Side-chain replacements in a minibinder against a Copia-like domain

The target is a retrotransposon Copia-like N-terminal domain-containing protein from rosids, possibly just one domain of it: MSGENFINSIVRFNGKNYASWEFQFRMYVKGKELWGHVDGSSTAPTDPKELSSWEGKDAKIASWLLSSVEPHMVNNIRGFTTVKQMWDYLRRIYYQHNSARKFQLKLDIGNYR

The starting binder is a 76-residue minibinder: MSEEEKEKMLKIWKEVAEEELGKDPEEFIEYLEENSDDESVLQVLENMLEYAAEDPELEEVLKKHIEKIKKRLESQ

Here is the predicted structure of the unmutated complex.
């Protein structure tokens, strides 16, 4: 039920819109006060009862992430154990530092003088 | 969405924008445009406009860029 409302509220990641998807997913998860799972600041506890609860929350966030990406991308990330692993994988591949890219383009133009 | 939830989401939006691009919403929107199609960016900005009621400067920046993108999409 929550996953269906989530899908209707954010863009679906298609490999070409990482910045828009990343921002909306981050906004959504922060709004649910669960971002610590994604950025790693909430680590898996050692107590078995606390661990079970933590794993339930992590699985819920992972299901939101999996339902927010295009189906062909699901197989690339479904095998990861935690949402942090899924997130880090996608960020490593698709995140671009636009400020650094703009700076590099300016340097390239100047060098042709 | 309640007024309380809108205020919470606006606070979160500003935190995320500051983490990525400092306090410059124009630079954040440029980042979105460089790394997304116009339809995706439009959806993000329109969603954020719902949260901007208590920040008139941000609301004006969002409306300006939304109109720019809509014009660009109409000319395709």
């Amino acid at each position: 039920m929550s996953g269906e409302n989530f899908i209707n509220s954010i863009v679906r990641f298609n490999g070409k819109n990482y910045a828009s998807w990343e921002f909306q997913f981050r906004m959504y998860v922060k709004g649910k006060e669960l971002w610590g799972h994604v950025d790693g600041s909430s680590t898996a506890p050692t107590d078995p009862k606390e661990l079970s609860s933590w794993e339930g929350k992590d699985a819920k966030i992972a299901s939101w992430l999996l339902s927010s990406v295009e189906p062909h991308m699901v197989n690339n990330i479904r095998g990861f154990t935690t949402v942090k692993q899924m997130w880090d994988y996608l960020r490593r591949i698709y995140y671009q530092h636009n400020s650094a890219r703009k700076f590099q383009l300016k340097l390239d133009i100047g060098n042709y003088r | 969405m309640s007024e309380e939830e809108k205020e919470k989401m606006l606070k979160i939006w500003k935190e995320v924008a500051e983490e990525e691009l400092g306090k410059d919403p124009e630079e954040f929107i440029e980042y979105l445009e460089e790394n997304s199609d116009d339809e995706s960016v439009l959806q993000v900005l329109e969603n954020m406009l719902e949260y901007a009621a208590e920040d008139p400067e941000l609301e004006e920046v969002l409306k300006k860029h939304i109109e720019k993108i809509k014009k660009r999409l109409e000319s395709q």

The site centers on a target helix bearing hydrophobic Phe23 and Met27, bordered by positively charged Arg26 and Lys30 and polar Ser20 and Gln24. All structures and changes in binding here come from computation, not experiment. Every replacement is in the binder, and each design is compared with the baseline, the best so far.

Q: What do Val16→Glu, Tyr31→Leu and Gln43→Met, each in a different helix, do together?

A: Predicted binding is reduced. Glu16 forms salt bridges with target Arg26 and Lys30, but gives up valine's packing on Phe23, and binder Glu19 loses its own bridges. Leu31 only grazes the target where tyrosine lay against Ala19 and Asn98, while Met43 adds contact with target Ile10. Lost packing may outweigh the gains.

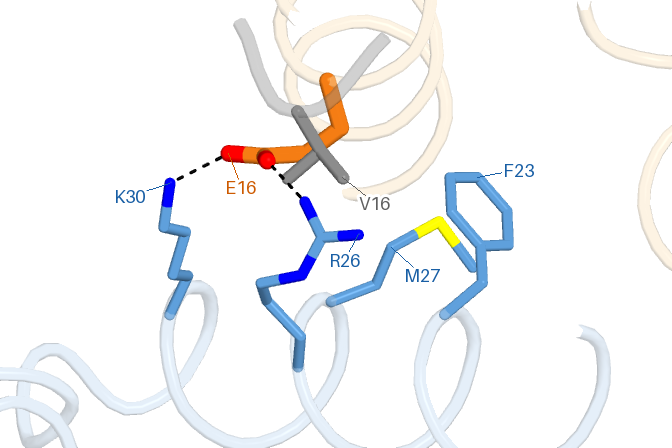
Val16→Glu beside target Phe23, Arg26 and Lys30, with the old side chain gray, the new one orange and target residues blue. Dashes in these pictures mark polar contacts in a single prediction; the text goes by what most predictions agree on, which may be fewer bonds.

Q: What about Ser40→Ala, in helix 3?

A: This is expected to reduce affinity. Serine hydrogen-bonds to target Asn17. Alanine lacks the hydroxyl and hardly reaches the target, so the missing bond is the likely cost.

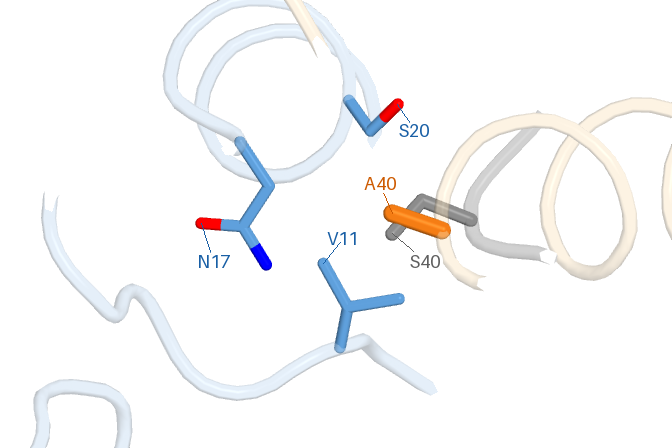
Ser40→Ala near target Val11, Asn17 and Ser20.

Q: How does a design fare with Glu19→Asp, at the end of helix 1, and the loop replacements Glu20→Arg and Asp37→Ala?

A: Predicted binding is greatly reduced. The shorter Asp19 loses the salt bridges to target Arg26 and Lys30. Arg20 pairs with target Glu22 but puts positive charge beside Arg26, its former partner. Position 37 makes little contact either way. Poorer charge matching is a plausible cause.

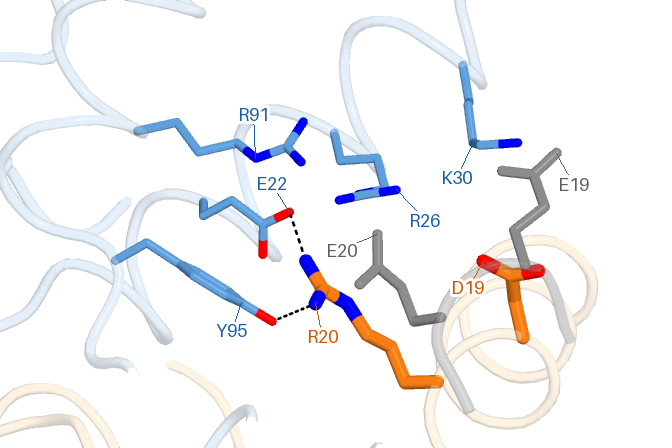
Glu20→Arg and Glu19→Asp with target Glu22, Arg26 and Lys30.

Q: Does Glu30→Asp, in helix 2, matter?

A: Predicted binding is essentially unchanged, and the baseline stays. Neither side chain has a lasting contact with the target.

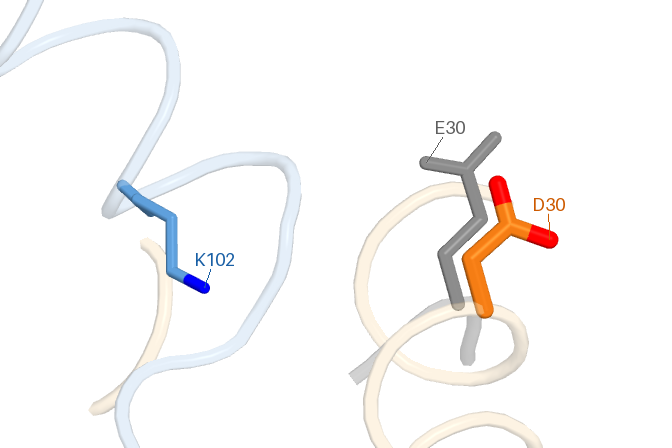
Glu30→Asp with target Lys102.

Q: What happens when Val44→Ile adds a carbon in helix 3?

A: The design is expected to have reduced affinity. Isoleucine rests on target Ser20, Phe23 and Gln24, just as valine does, while binder Glu20 loses its hydrogen bond to target Tyr95. The extra bulk may fit poorly, though the contacts do not establish this.

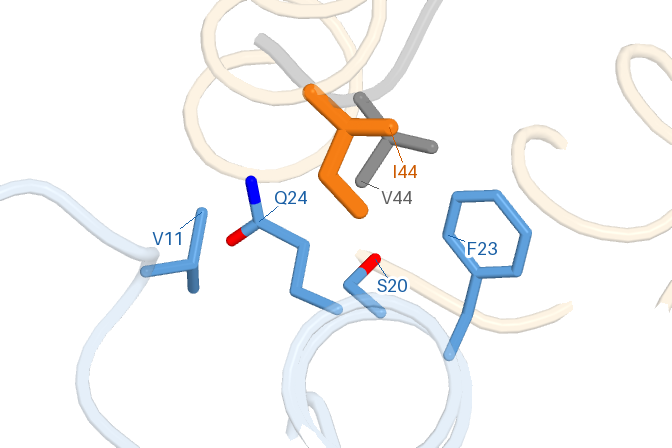
Val44→Ile against target Ser20, Phe23 and Gln24.

Q: And Phe28→Leu, in helix 2?

A: Predicted binding is improved, and this becomes the baseline. Both residues touch target Phe23. Binder Lys8 gains packing on target Glu33, and binder Gln43 a hydrogen bond to the backbone of target Ile10. Meanwhile Glu19 loses its salt bridges and Glu20 its bond to Tyr95. The smaller leucine may let the helices settle better, but these mixed changes give no clear explanation.

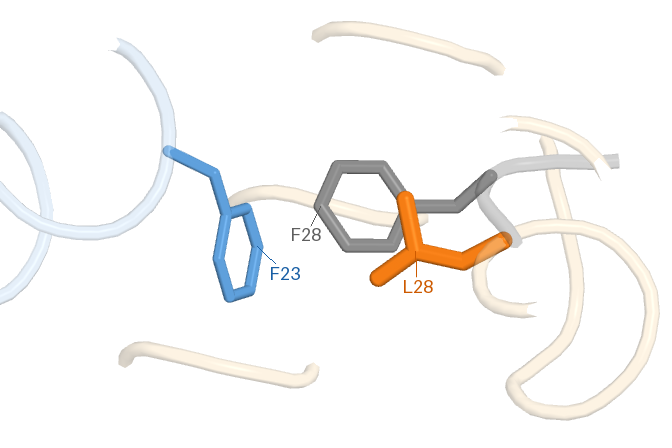
Phe28→Leu beside target Phe23.

Q: What follows from Lys8→Arg and Glu19→Pro in helix 1, with Val44→Glu in helix 3?

A: They are expected to reduce affinity sharply. The complex cannot be modelled reliably, so the new contacts are unknown. In the baseline, Lys8 engages target Gly31 and Glu33, and Val44 lies against Phe23. Proline can disrupt a helix and burying glutamate is costly, but neither can be singled out.

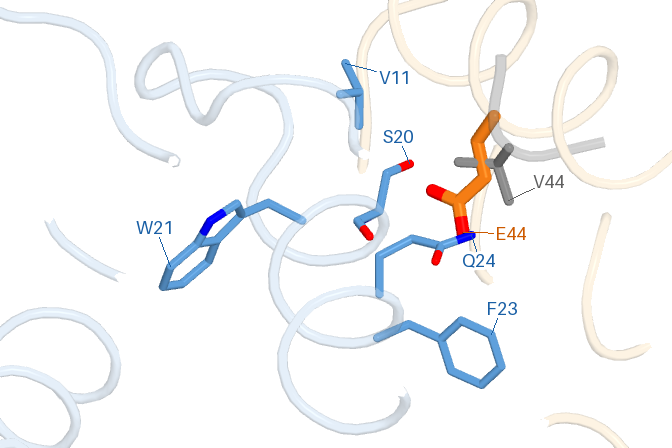
Val44→Glu with target Ser20, Phe23 and Gln24.

Q: How do Asn35→Asp, Ser40→Ala and Val61→Ala, in helices 2, 3 and 4, work out?

A: Predicted binding is much reduced. Asp35 sits against target Ala19 and Lys102, losing asparagine's hydrogen bond to Asn98. Ala40 touches target Val11 but again forfeits the bond to Asn17. Position 61 is off the interface, although shrinking it could loosen the fold. Only Ser40→Ala has also been unfavorable alone.

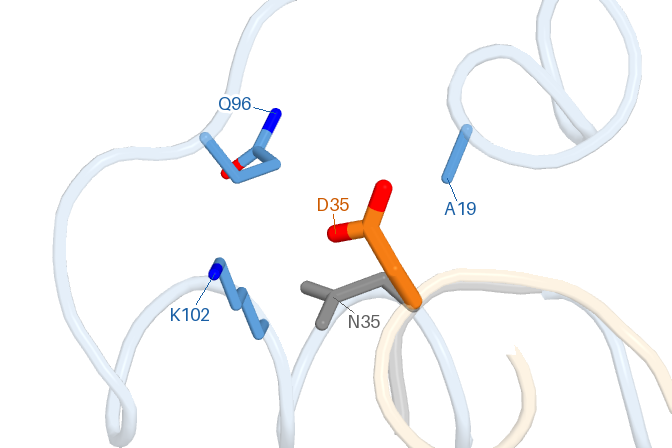
Asn35→Asp near target Ala19, Gln96 and Lys102, with the old binder overlaid on the new pose.

Q: What of Ser36→Ile and Asp37→Thr, in the loop between helices 2 and 3?

A: A large reduction in affinity is expected, and no dependable binding arrangement emerges. Ser36 hydrogen-bonds to the side chain and backbone of target Ser20, whereas Asp37 only brushes the surface. Isoleucine's bulk and lack of a hydroxyl make it the likelier culprit, though it is not tested alone.

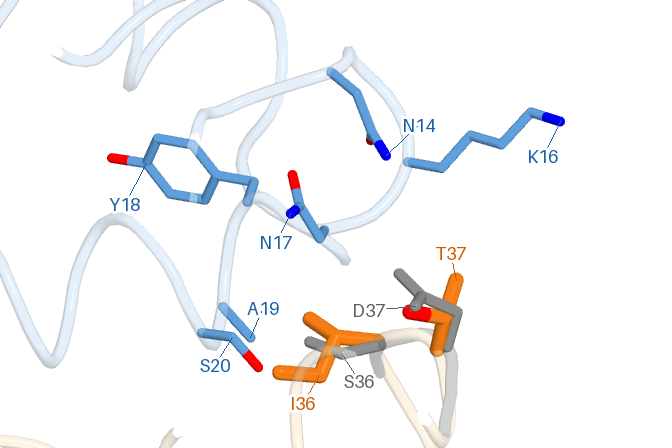
Ser36→Ile and Asp37→Thr near target Asn17, Ala19 and Ser20, with the variant overlaid on the earlier pose.

Q: What comes of Val16→Ile in helix 1, with Leu21→Ala in the following loop?

A: The pair is expected to enhance affinity and is carried forward. Ile16 keeps valine's contacts with target Phe23, Arg26 and Lys30 and also reaches Met27. Binder Glu19 regains its salt bridges and Leu32 meets target Phe23, though Gln43 loses its backbone hydrogen bond. Fuller hydrophobic packing may help, but Ala21, while off the interface, could contribute too.

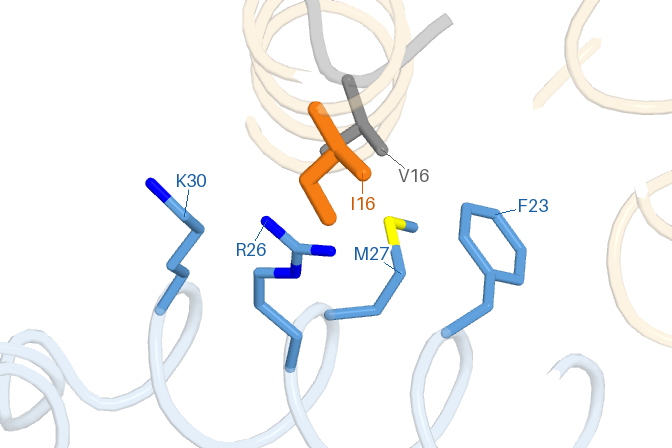
Val16→Ile among target Phe23, Arg26, Met27 and Lys30.

Q: What does Glu20→Leu do in that same loop?

A: Predicted binding is about the same, so the baseline stands. Glutamate pairs with target Arg26 but lies near negative Glu22. Leucine drops both interactions and rests on Glu22, with a few contacts lost elsewhere. The attraction and repulsion may have roughly cancelled.

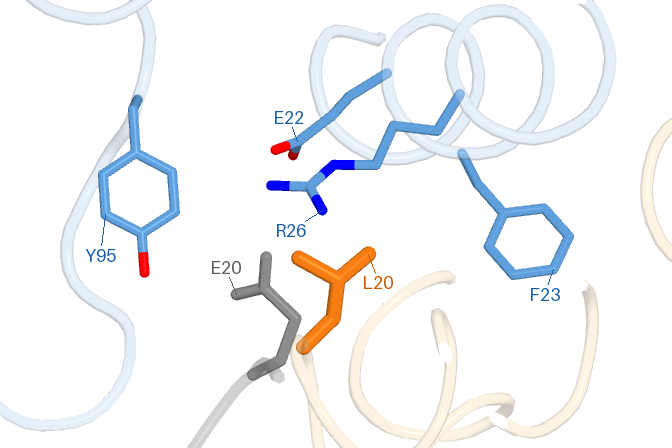
Glu20→Leu near target Glu22, Arg26 and Tyr95.

Q: What if Glu19→Lys reverses the neighboring charge?

A: Reduced affinity is expected. The salt bridges with target Arg26 and Lys30 disappear, and lysine finds no stable partner. This positive patch probably disfavors another positive charge.

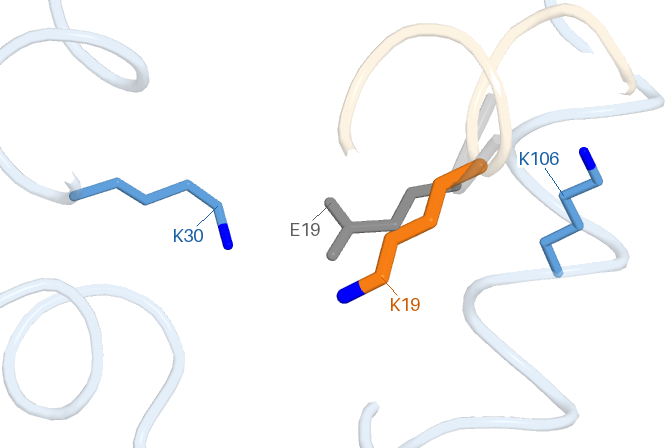
Glu19→Lys with target Lys30 and Lys106, the old binder overlaid on the new pose.

Q: How does the binder respond to Trp13→Phe, Met48→Leu and Leu58→Val, in helices 1, 3 and 4?

A: Predicted binding is improved, and all three enter the baseline. Phe13 covers target Phe23 and Met27, as tryptophan did. Leu48 keeps methionine's contact with Phe23 but not with Met27, and position 58 stays clear of the target. With no contacts gained, a better fit of compact side chains is only a guess, and the credit is shared.

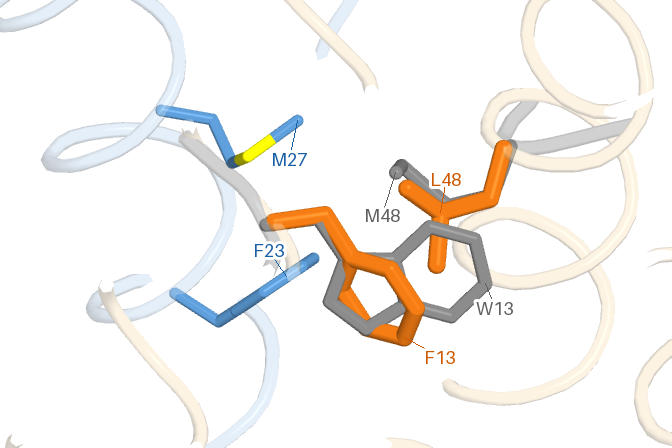
Trp13→Phe and Met48→Leu against target Phe23 and Met27.

Q: What about restoring tryptophan with Phe13→Trp, alongside Tyr31→Trp and Leu32→Arg in helix 2?

A: Predicted binding is strongly reduced, and the binder shifts on the target. Trp13 still touches target Phe23 and Met27, but Trp31 moves from Asn98 to Ala19, and binder Asn35 loses its hydrogen bond. Arg32 abandons leucine's packing on target Ala19 and Phe23. A charge at this hydrophobic spot is a reasonable suspect, though not isolated.

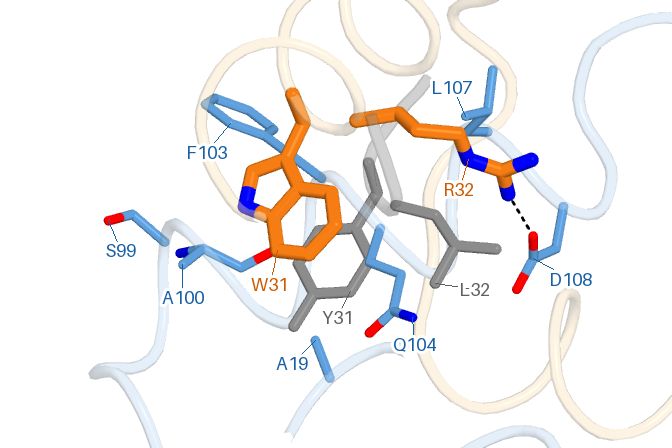
Leu32→Arg and Tyr31→Trp with target Ala19, Ser99 and Phe103, the old binder overlaid on the new pose.

Q: Where do Glu20→Gln and Asn35→Trp, at opposite ends of helix 2, lead?

A: Predicted binding barely changes, and neither is kept. Gln20 sheds both the attraction to target Arg26 and the repulsion from Glu22. Trp35 exchanges a hydrogen bond to target Asn98 for packing along Gln96, His97 and Asn98, and binder Tyr31 bonds to the Gln96 backbone. These trades appear to balance.

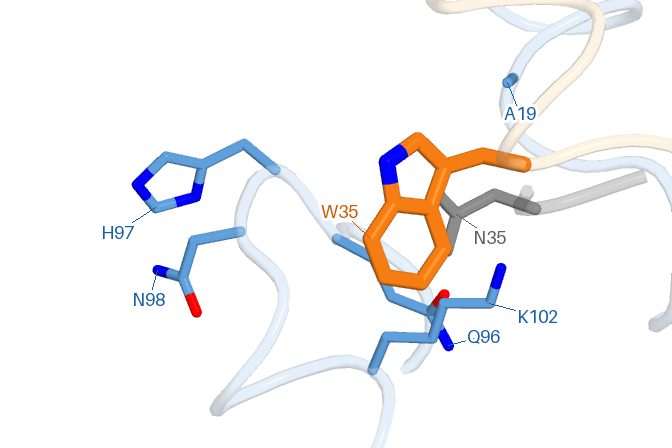
Asn35→Trp beside target Gln96, His97 and Asn98.

Q: What is the effect of Met9→Ile, in helix 1?

A: It is expected to reduce affinity. Methionine lies against target Met27, which the shorter, branched isoleucine scarcely reaches. Binder Tyr51 also loses contact with Met27, although Leu48 gains it. Methionine's length and flexibility probably matter here.

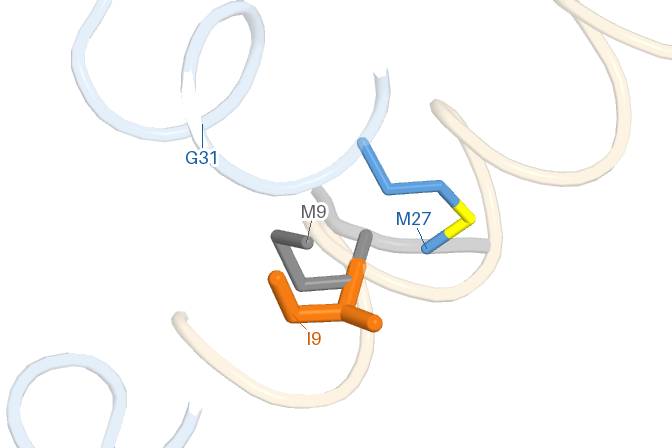
Met9→Ile near target Met27 and Gly31.

Q: What does Val44→Asn do in helix 3?

A: Predicted binding is effectively unchanged, and valine stays. Asparagine still packs on target Ser20 and Phe23 and adds hydrogen bonds to Ser20 and Gln24. These may only repay the cost of taking an amide out of water.

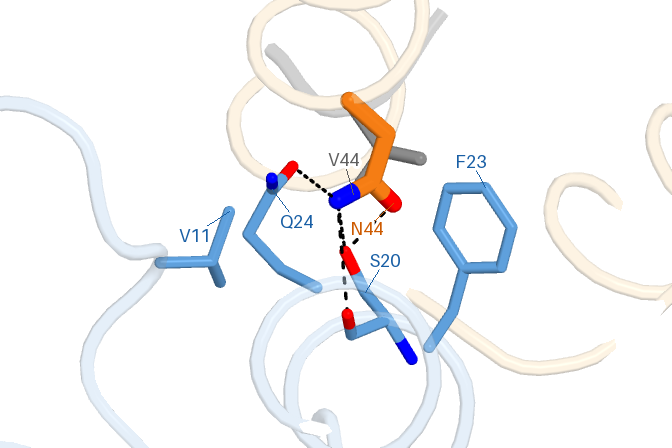
Val44→Asn with target Ser20, Phe23 and Gln24.

The best design overall carries Trp13→Phe, Val16→Ile, Leu21→Ala, Phe28→Leu, Met48→Leu and Leu58→Val. Its interface is modelled with confidence, and its predicted binding is greatly improved over the start.

Its sequence is: MSEEEKEKMLKIFKEIAEEEAGKDPEELIEYLEENSDDESVLQVLENLLEYAAEDPEVEEVLKKHIEKIKKRLESQ

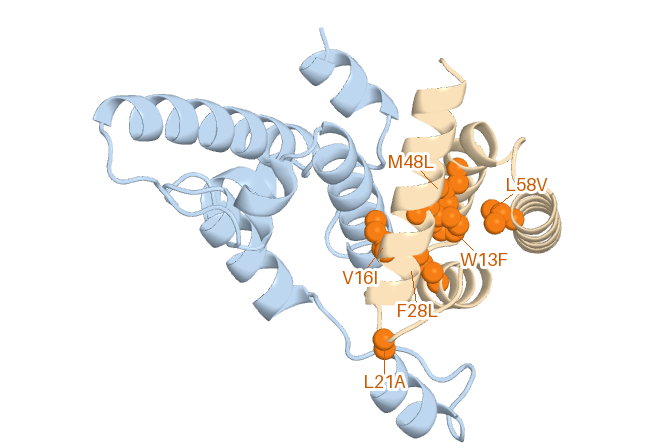
The final complex, with the target pale blue, the binder pale orange and side chains that differ from the start as orange spheres.

For this target, the predictions favor hydrophobic cover over Phe23 and Met27, supplied by binder Met9, Ile12, Phe13, Ile16, Leu28, Leu32, Leu48 and Tyr51. Fit seems to matter more than size: position 9 prefers methionine's reach, 28 prefers leucine to phenylalanine, and 44 accepts valine or asparagine better than isoleucine.

Around this core, they favor small hydroxyl side chains at binder positions 36 and 40, facing target Ser20 and Asn17, and glutamate over lysine at 19, facing Arg26 and Lys30. Binder Lys8 and Glu34 pair with target Glu33 and Lys102, though neither is tested alone. Position 20 tolerates neutral side chains. The predictions argue against losing those serines and, less certainly because the evidence comes from combined replacements, against charges at 16, 32 or 44 and arginine beside target Arg26.